An arginine on a loop of the target, within reach of both acidic and basic binder side chains, marks this site on citrate lyase holo-[acyl-carrier protein] synthase from Endozoicomonas. The binder is a 113-residue nanobody. All structures and binding effects here are model predictions, and experiments might show otherwise.

Target sequence: MSRVTLQDMLQARDWRREQQQRMLKQHGGSLISFTINMPGDVKDCYASRVAFEQGLKAVQTLLGKKDWQCLDTLTERKATGPLALMALAQPDTTVVKQAMIELENEHPLGRLFDLDVLDRDGRILSRKEFGAPVRKCLLCHLDAVICARSQQHDIQQLRTHIHELVMSQQTTVDE

Starting nanobody: DVQLVESGGGLVQPGGSLRLSCAASESNFADYDMAWYRQGPGEQRELVAVIKKRGNTAYADSVKGRFTISRDNAKNMVYLLMSNLRPEDTAVYYCNRIQGGPWGQGTQVTVSS

Computed backbone of the complex, before any changes:
């Protein structure tokens, strides 16, 4: 498994910003930016790949049910982790963001999903302004930021839990 | 536009500690990954520490174990606790979103006997 450096993450973030700006300029509607919240410096692993494919499928299913046309899709599967950018014909970023928050809350792997919605100016829409609850820790009841700051769980504990959660979802889909 | 105000720098002896603060003005602060950067004399700005919106952190090897980045989303604040400071940590320190944006004035940290 490849470990990513801080410099690798910076380069991936710069590239992502460039693609976001390009797609917003081309299409002018709402943009969904999807990544996987994977703790530690190994971002590309079996668990993150499975979570990404399930999340991407869930988003695509949702877009179909809402009849929101996807004008352009870009996916990348690099050592820095998987990424999807989806440009929508739906110009109302508010309804798109509400749907993404609901998907994060309802999907079994939803706590692993990082579903940002960008407006036409490239601004990330705020969860707080939508009344969404603060992001929670995967393992306990604490807010994610508070739990991380207090070091309640080590990286290996988090990664083990994520692996078990992902494996449990694979068996429910089989055979 | 976004305003970022860094503070907490100063002159400190080797082995000393400082706590830097970054105040952000934007209402969607909690939805961005944040970072501290530094720029030494005649050097390019380098990434020092990252804190993701969910609180996960990452550090440059040169500061790992000595620096701690944290955030308070309710107050729109990012912090950098620097301990066991060395002369090579002397730099102007800046906070910003990882993907970039307008830079603040920074805060000078000088480690000298």
């Amino acid at each position: 498994m490849s470990r990513v450096t801080l410099q690798d993450m910076l380069q991936a973030r710069d590239w992502r910003r460039e693609q976001q700006q390009r797609m917003l300029k081309q299409h002018g509607g709402s943009l969904i930016s999807f990544t996987i919240n994977m703790p530690g410096d190994v971002k590309d692993c079996y668990a993150s790949r499975v979570a990404f494919e399930q999340g991407l499928k869930a988003v695509q299913t949702l877009l179909g049910k809402k009849d929101w046309q996807c004008l352009d899709t870009l996916t990348e599967r690099k050592a820095t982790g998987p990424l999807a950018l989806m440009a929508l014909a739906q110009p109302d970023t508010t309804v798109v963001k509400q749907a993404m928050i609901e998907l994060e809350n309802e999907h079994p792997l939803g706590r692993l999903f990082d579903l940002d919605v960008l407006d036409r100016d490239g601004r990330i829409l705020s969860r707080k302004e939508f009344g969404a609850p603060v992001r929670k820790c995967l393992l306990c009841h604490l807010d994610a930021v508070i739990c991380a700051r207090s070091q309640q769980h080590d990286i290996q504990q988090l990664r083990t839990h994520i692996h078990e959660l992902v494996m449990s979802q694979q068996t429910t889909v089989d055979e | 536009d976004v305003q970022l105000v860094e503070s907490g720098g100063g002159l400190v002896q080797p082995g000393g500690s400082l706590r830097l603060s970054c105040a952000a003005s934007e209402s969607n602060f909690a939805d961005y990954d944040m970072a501290w950067y530094r720029q030494g004399p005649g050097e390019q700005r380098e990434l020092v520490a990252v804190i993701k919106k969910r609180g996960n952190t990452a550090y440059a090897d040169s500061v790992k174990g000595r620096f701690t980045i944290s955030r308070d989303n309710a107050k729109n604040m990012v912090y950098l606790l620097m301990s066991n400071l060395r002369p090579e940590d002397t730099a102007v320190y800046y906070c910003n979103r990882i993907q970039g944006g307008p830079w603040g004035q920074g805060t000078q940290v000088t480690v000298s006997s």

Numbering is sequential along each chain and follows no antibody scheme. The arginine is target R135, which meets binder D31 from CDR1 and binder K53 and R54 from CDR2. Each variant carries substitutions in the best nanobody so far, the incumbent, and is compared with it.

The first variant is K53E+R54A. Binder K53 forms salt bridges with target D114 and D116, while binder R54 lies against target N37, R135 and A144 and hydrogen-bonds to the backbone of F113. The variant is predicted to bind far less tightly than the starting design, which stays. No reliable pose emerges. A glutamate would probably repel the two aspartates and an alanine would give up most of the arginine's packing, but the effects cannot be separated.

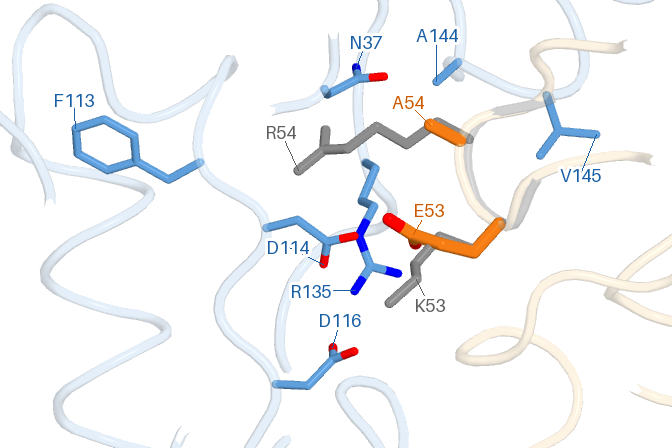
K53E+R54A near target N37, D114, D116 and R135, with old side chains gray, new ones orange and target residues blue. Only one of the repeated predictions is pictured each time, with dashes for its possible hydrogen bonds; the text follows the consensus of the predictions, so the two can differ.

R54H+Y59D replaces the same arginine along with a CDR2 tyrosine that only grazes target L6. Introducing the pair is expected to raise binding, and it becomes the incumbent. Binder H54 hydrogen-bonds to target N37 and rests against N37 and R135, and binder N56 gains contact with target P39. A mostly neutral histidine may keep useful packing while easing repulsion from R135, although D59 could also contribute.

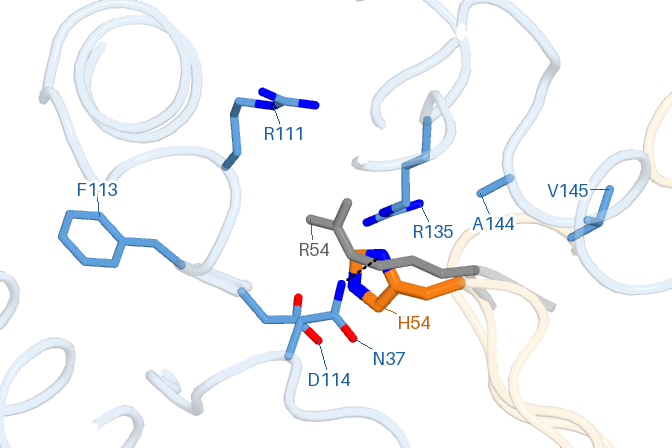
R54H among target N37, F113, D114 and R135.

D31Q removes the charge from a binder aspartate that pairs with target R135, sits against S126 and hydrogen-bonds to the backbone of R127. Relative to the incumbent, it seems in the model to strongly disfavor complex formation, and it is dropped. The nanobody cannot be placed with confidence. Glutamine can hydrogen-bond, but it is longer and cannot form the salt bridge, and either difference could matter.

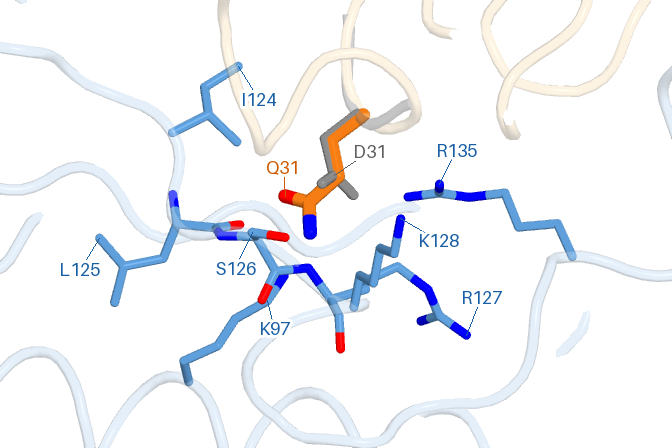
D31Q beside target S126, R127 and R135.

K52R+G55K alters two CDR2 residues: K52, close to the like charge of target K43, and G55, which brushes target A144, V145 and A148. The pair is predicted to be highly unfavorable for binding and is not kept. With no dependable pose, the cause must be inferred. Arginine preserves the repulsion at position 52, and lysine may crowd the target helix at 55.

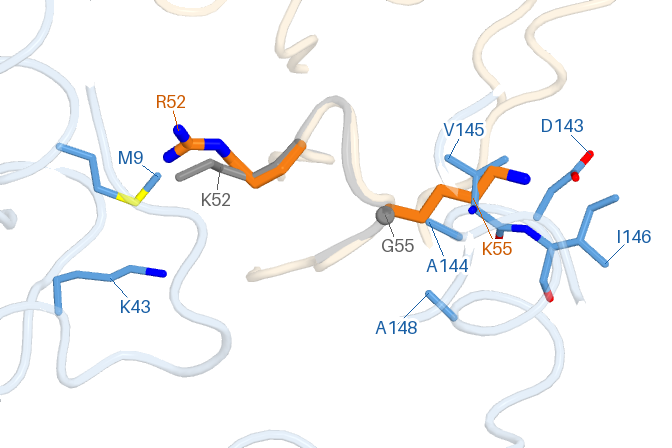
K52R+G55K with target K43, A144, V145 and A148.

H54R+Q99R restores arginine where binder H54 meets target N37 and R135, and replaces a CDR3 glutamine whose backbone hydrogen-bonds to target R17. For computed binding, the combination is severely detrimental, and the incumbent stands. The binding geometry becomes uncertain. Both substitutions put positive charge near a target arginine, but the starting design accommodates R54, so that residue alone may not explain so large a loss.

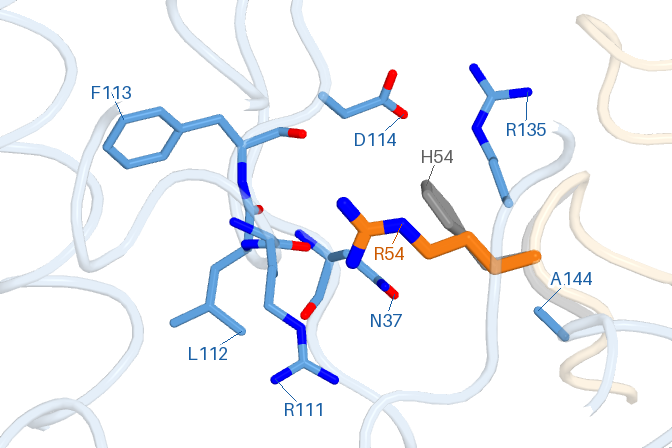
H54R near target N37, D114 and R135.

G55M changes only the binder glycine that skims target A144, V145 and A148. This variant is predicted to bind far less tightly than the incumbent and is discarded. It yields no convincing complex, even though methionine would seem to suit such nonpolar neighbors. There may be no room for it, or CDR2 may need a backbone turn that glycine adopts most easily.

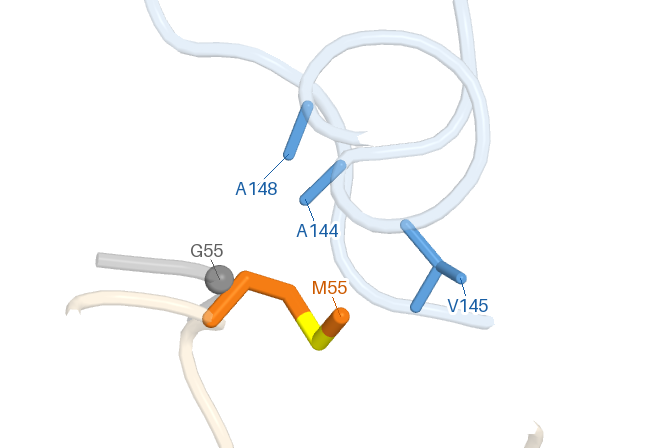
G55M facing target A144, V145 and A148.

G55D+G100L replaces that glycine again, together with a CDR3 glycine in faint contact with target R17. Introducing both is expected to lower binding sharply, and neither is retained. The model settles on no clear arrangement. Either side chain could distort its loop, so the loss cannot be assigned to one position.

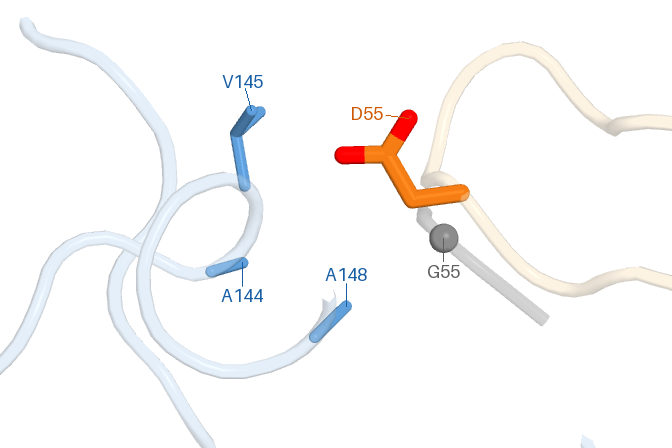
G55D alongside target A144, V145 and A148.

N28I+N56I makes two binder asparagines hydrophobic. N28 in CDR1 hydrogen-bonds to the backbone of target I124 and touches S126, while N56 in CDR2 leans on target P39. In the prediction, the pair seems to strongly disfavor complex formation, and the incumbent remains. No trustworthy pose results. An isoleucine side chain cannot hydrogen-bond, and its branching near the backbone may fit poorly in either loop.

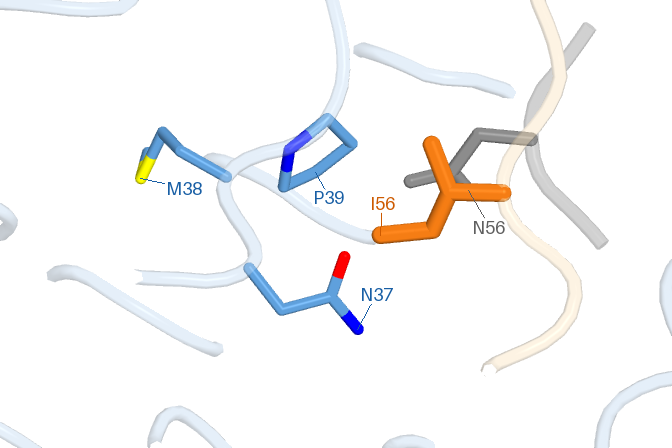
N56I next to target N37, M38 and P39.

D31S shortens the binder aspartate that engages target S126, R127 and R135. It is computed to be very unfavorable for binding and is set aside, with no well-defined complex. Since both a longer and a shorter neutral polar residue fare badly here, the negative charge is probably what matters.

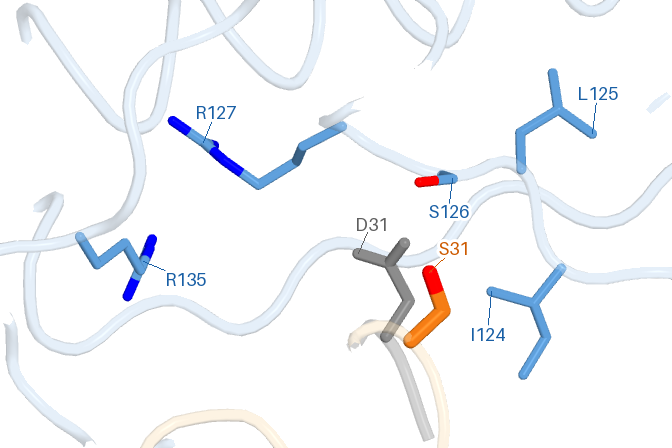
D31S near target S126, R127 and R135.

K52G+G55Y removes the binder lysine near target K43 and puts an aromatic ring on the glycine bordering target A144, V145 and A148. For modelled binding, this is heavily detrimental, and the variant is dropped. Its placement is unresolved. Any relief of charge repulsion may be outweighed by the bulk of tyrosine, or by a loop loosened at position 52.

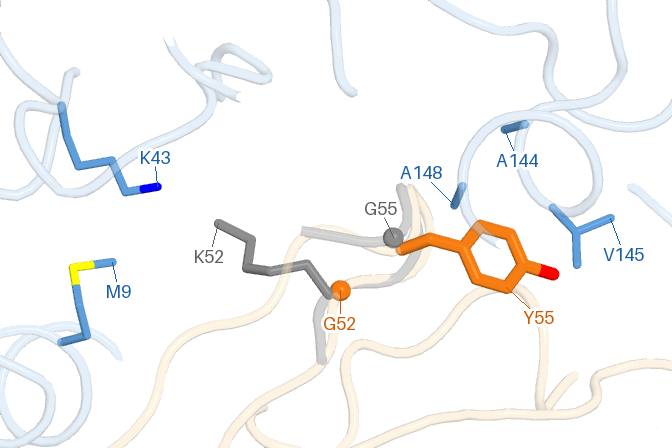
K52G+G55Y with target M9, K43, A144, V145 and A148.

K53D+H54N changes the binder lysine bridging target D114 and D116 and the histidine lying against target N37 and R135. The variant is predicted to bind much less tightly than the incumbent, which is kept. No credible pose is found. As with K53E, an acid facing two aspartates is a likely cause, though neither charge reversal is tested alone.

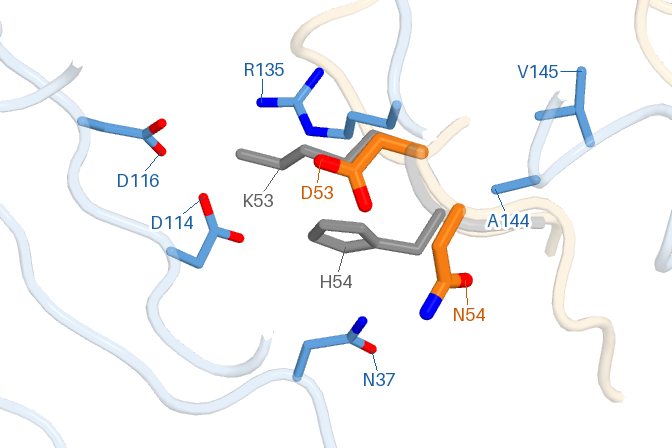
K53D+H54N among target N37, D114, D116 and R135.

G55S adds only a small side chain where the binder glycine approaches target A144, V145 and A148. Introducing it is expected to lower binding greatly, so glycine stays. The complex is again poorly defined. That even serine is costly suggests a need for glycine's backbone freedom, or a gap too narrow for any side chain.

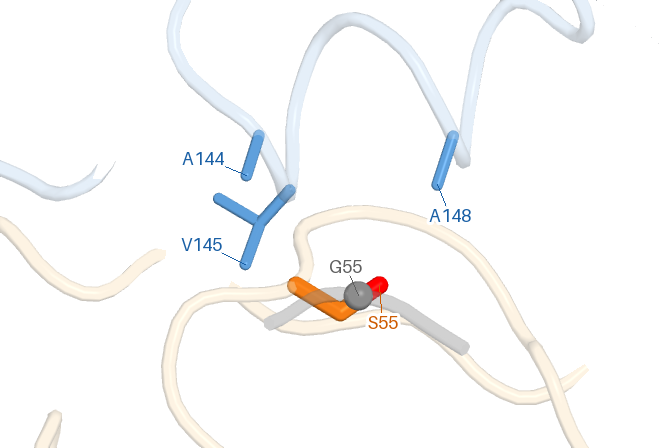
G55S beside target A144, V145 and A148.

S27I replaces a CDR1 serine that hydrogen-bonds to target E129. Relative to the incumbent, it seems to strongly disfavor formation of the modelled complex and is not carried forward. There is no secure pose to inspect, but a bulky hydrocarbon plausibly suits the neighborhood of a carboxylate much less than a small hydroxyl does.

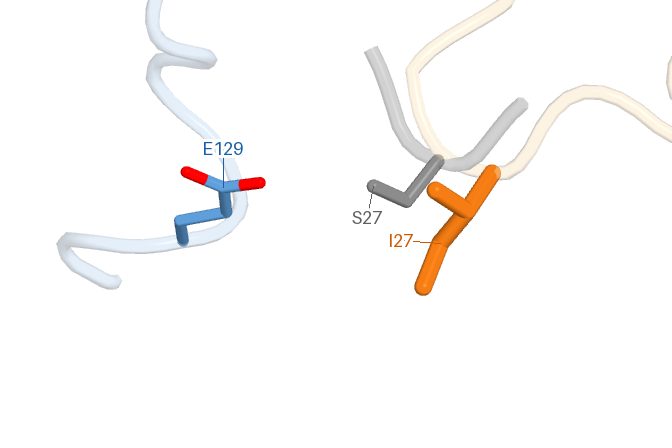
S27I next to target E129.

I98L exchanges a CDR3 isoleucine resting on target R13 for its isomer. The substitution is predicted to be favorable for binding and joins the incumbent. The backbone of binder L98 now hydrogen-bonds to target R13, binder V50 meets target M9, and binder K52 is no longer close to target K43. Moving the branch point away from the backbone may let this face settle better against the target helix.

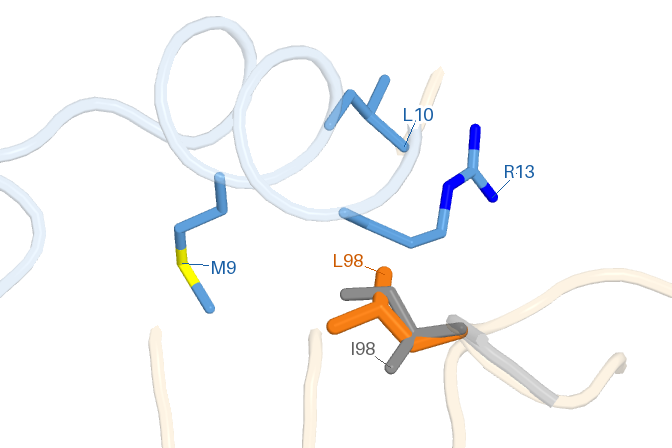
I98L with target M9, L10 and R13.

A58N enlarges a CDR2 alanine that scarcely reaches target L6 and M9. For predicted binding it is beneficial, and it is carried forward. Binder N58 lies against target M9 and hydrogen-bonds to D41, K43 and the backbone of G40, while binder K64 gains a salt bridge with target D41. The amide's hold on this polar loop apparently outweighs losses in CDR1, where binder S27 and Y32 give up hydrogen bonds and N28 its contact with target S126.

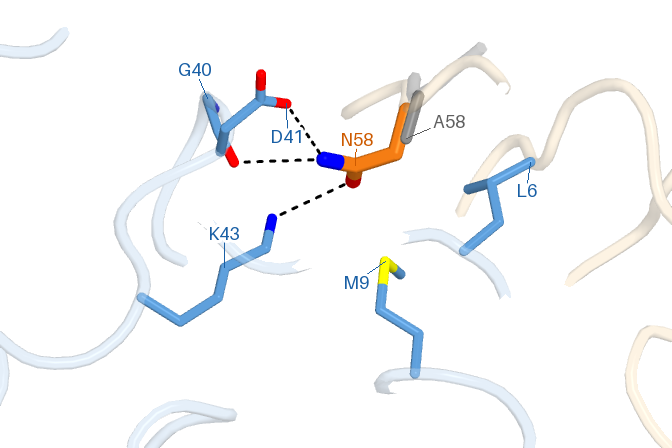
A58N among target M9, G40, D41 and K43.

A30D+D59Y replaces a CDR1 alanine at the fringe of target R135 and restores tyrosine where binder D59 grazes target L6. The variant is predicted to bind more tightly than the incumbent and succeeds it. Binder D30 forms a salt bridge with target K128, and its backbone hydrogen-bonds to target R135. Binder K53 also regains packing against target D114. Y59 remains marginal, so the acid beside a basic patch is the likelier cause, though no variant isolates it.

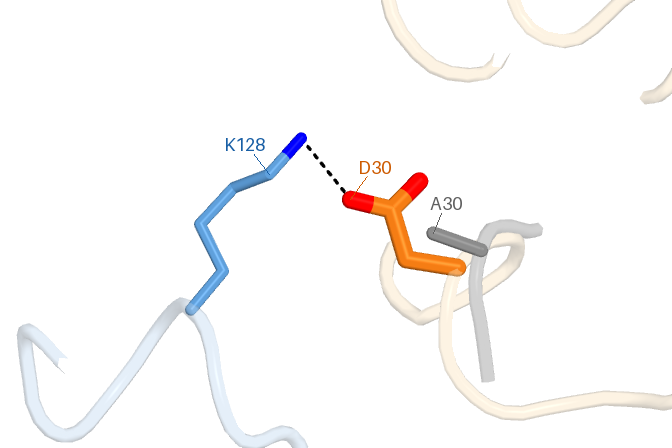
A30D beside target K128.

The best design overall is therefore A30D+R54H+A58N+I98L, with position 59 back at its original tyrosine. It is predicted to bind far better than the start, and its modelled interface is moderately confident.

Final nanobody: DVQLVESGGGLVQPGGSLRLSCAASESNFDDYDMAWYRQGPGEQRELVAVIKKHGNTNYADSVKGRFTISRDNAKNMVYLLMSNLRPEDTAVYYCNRLQGGPWGQGTQVTVSS

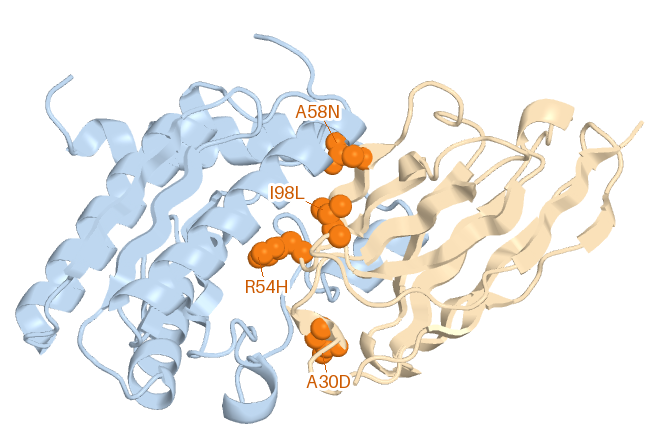
The final complex, with the target pale blue, the binder pale orange and side chains that differ from the start as orange spheres.

The predictions favor a binder that matches this target's charges patch by patch. Acids at binder positions 30 and 31 face target K128 and R135, and lysine at 53 faces target D114 and D116. Histidine at 54 suits the space beside target N37 and R135, while asparagines at 56 and 58 engage the target loop from N37 to K43. Leucine is preferred to isoleucine at 98, against target R13. The framework also contributes, with binder L47 on target L6, K64 paired with target D41, and S70 to D72 along the target helix bearing V145 and R149.

The predictions also favor keeping glycine at binder position 55 and small polar residues at 27 and 28, although the final contacts do not explain the preference at 27, and 28 is changed only in a pair. They argue against neutralizing D31, adding a side chain at 55 or making the polar contacts hydrophobic, and, more tentatively, against an acid at 53 or extra positive charge near the target's arginines.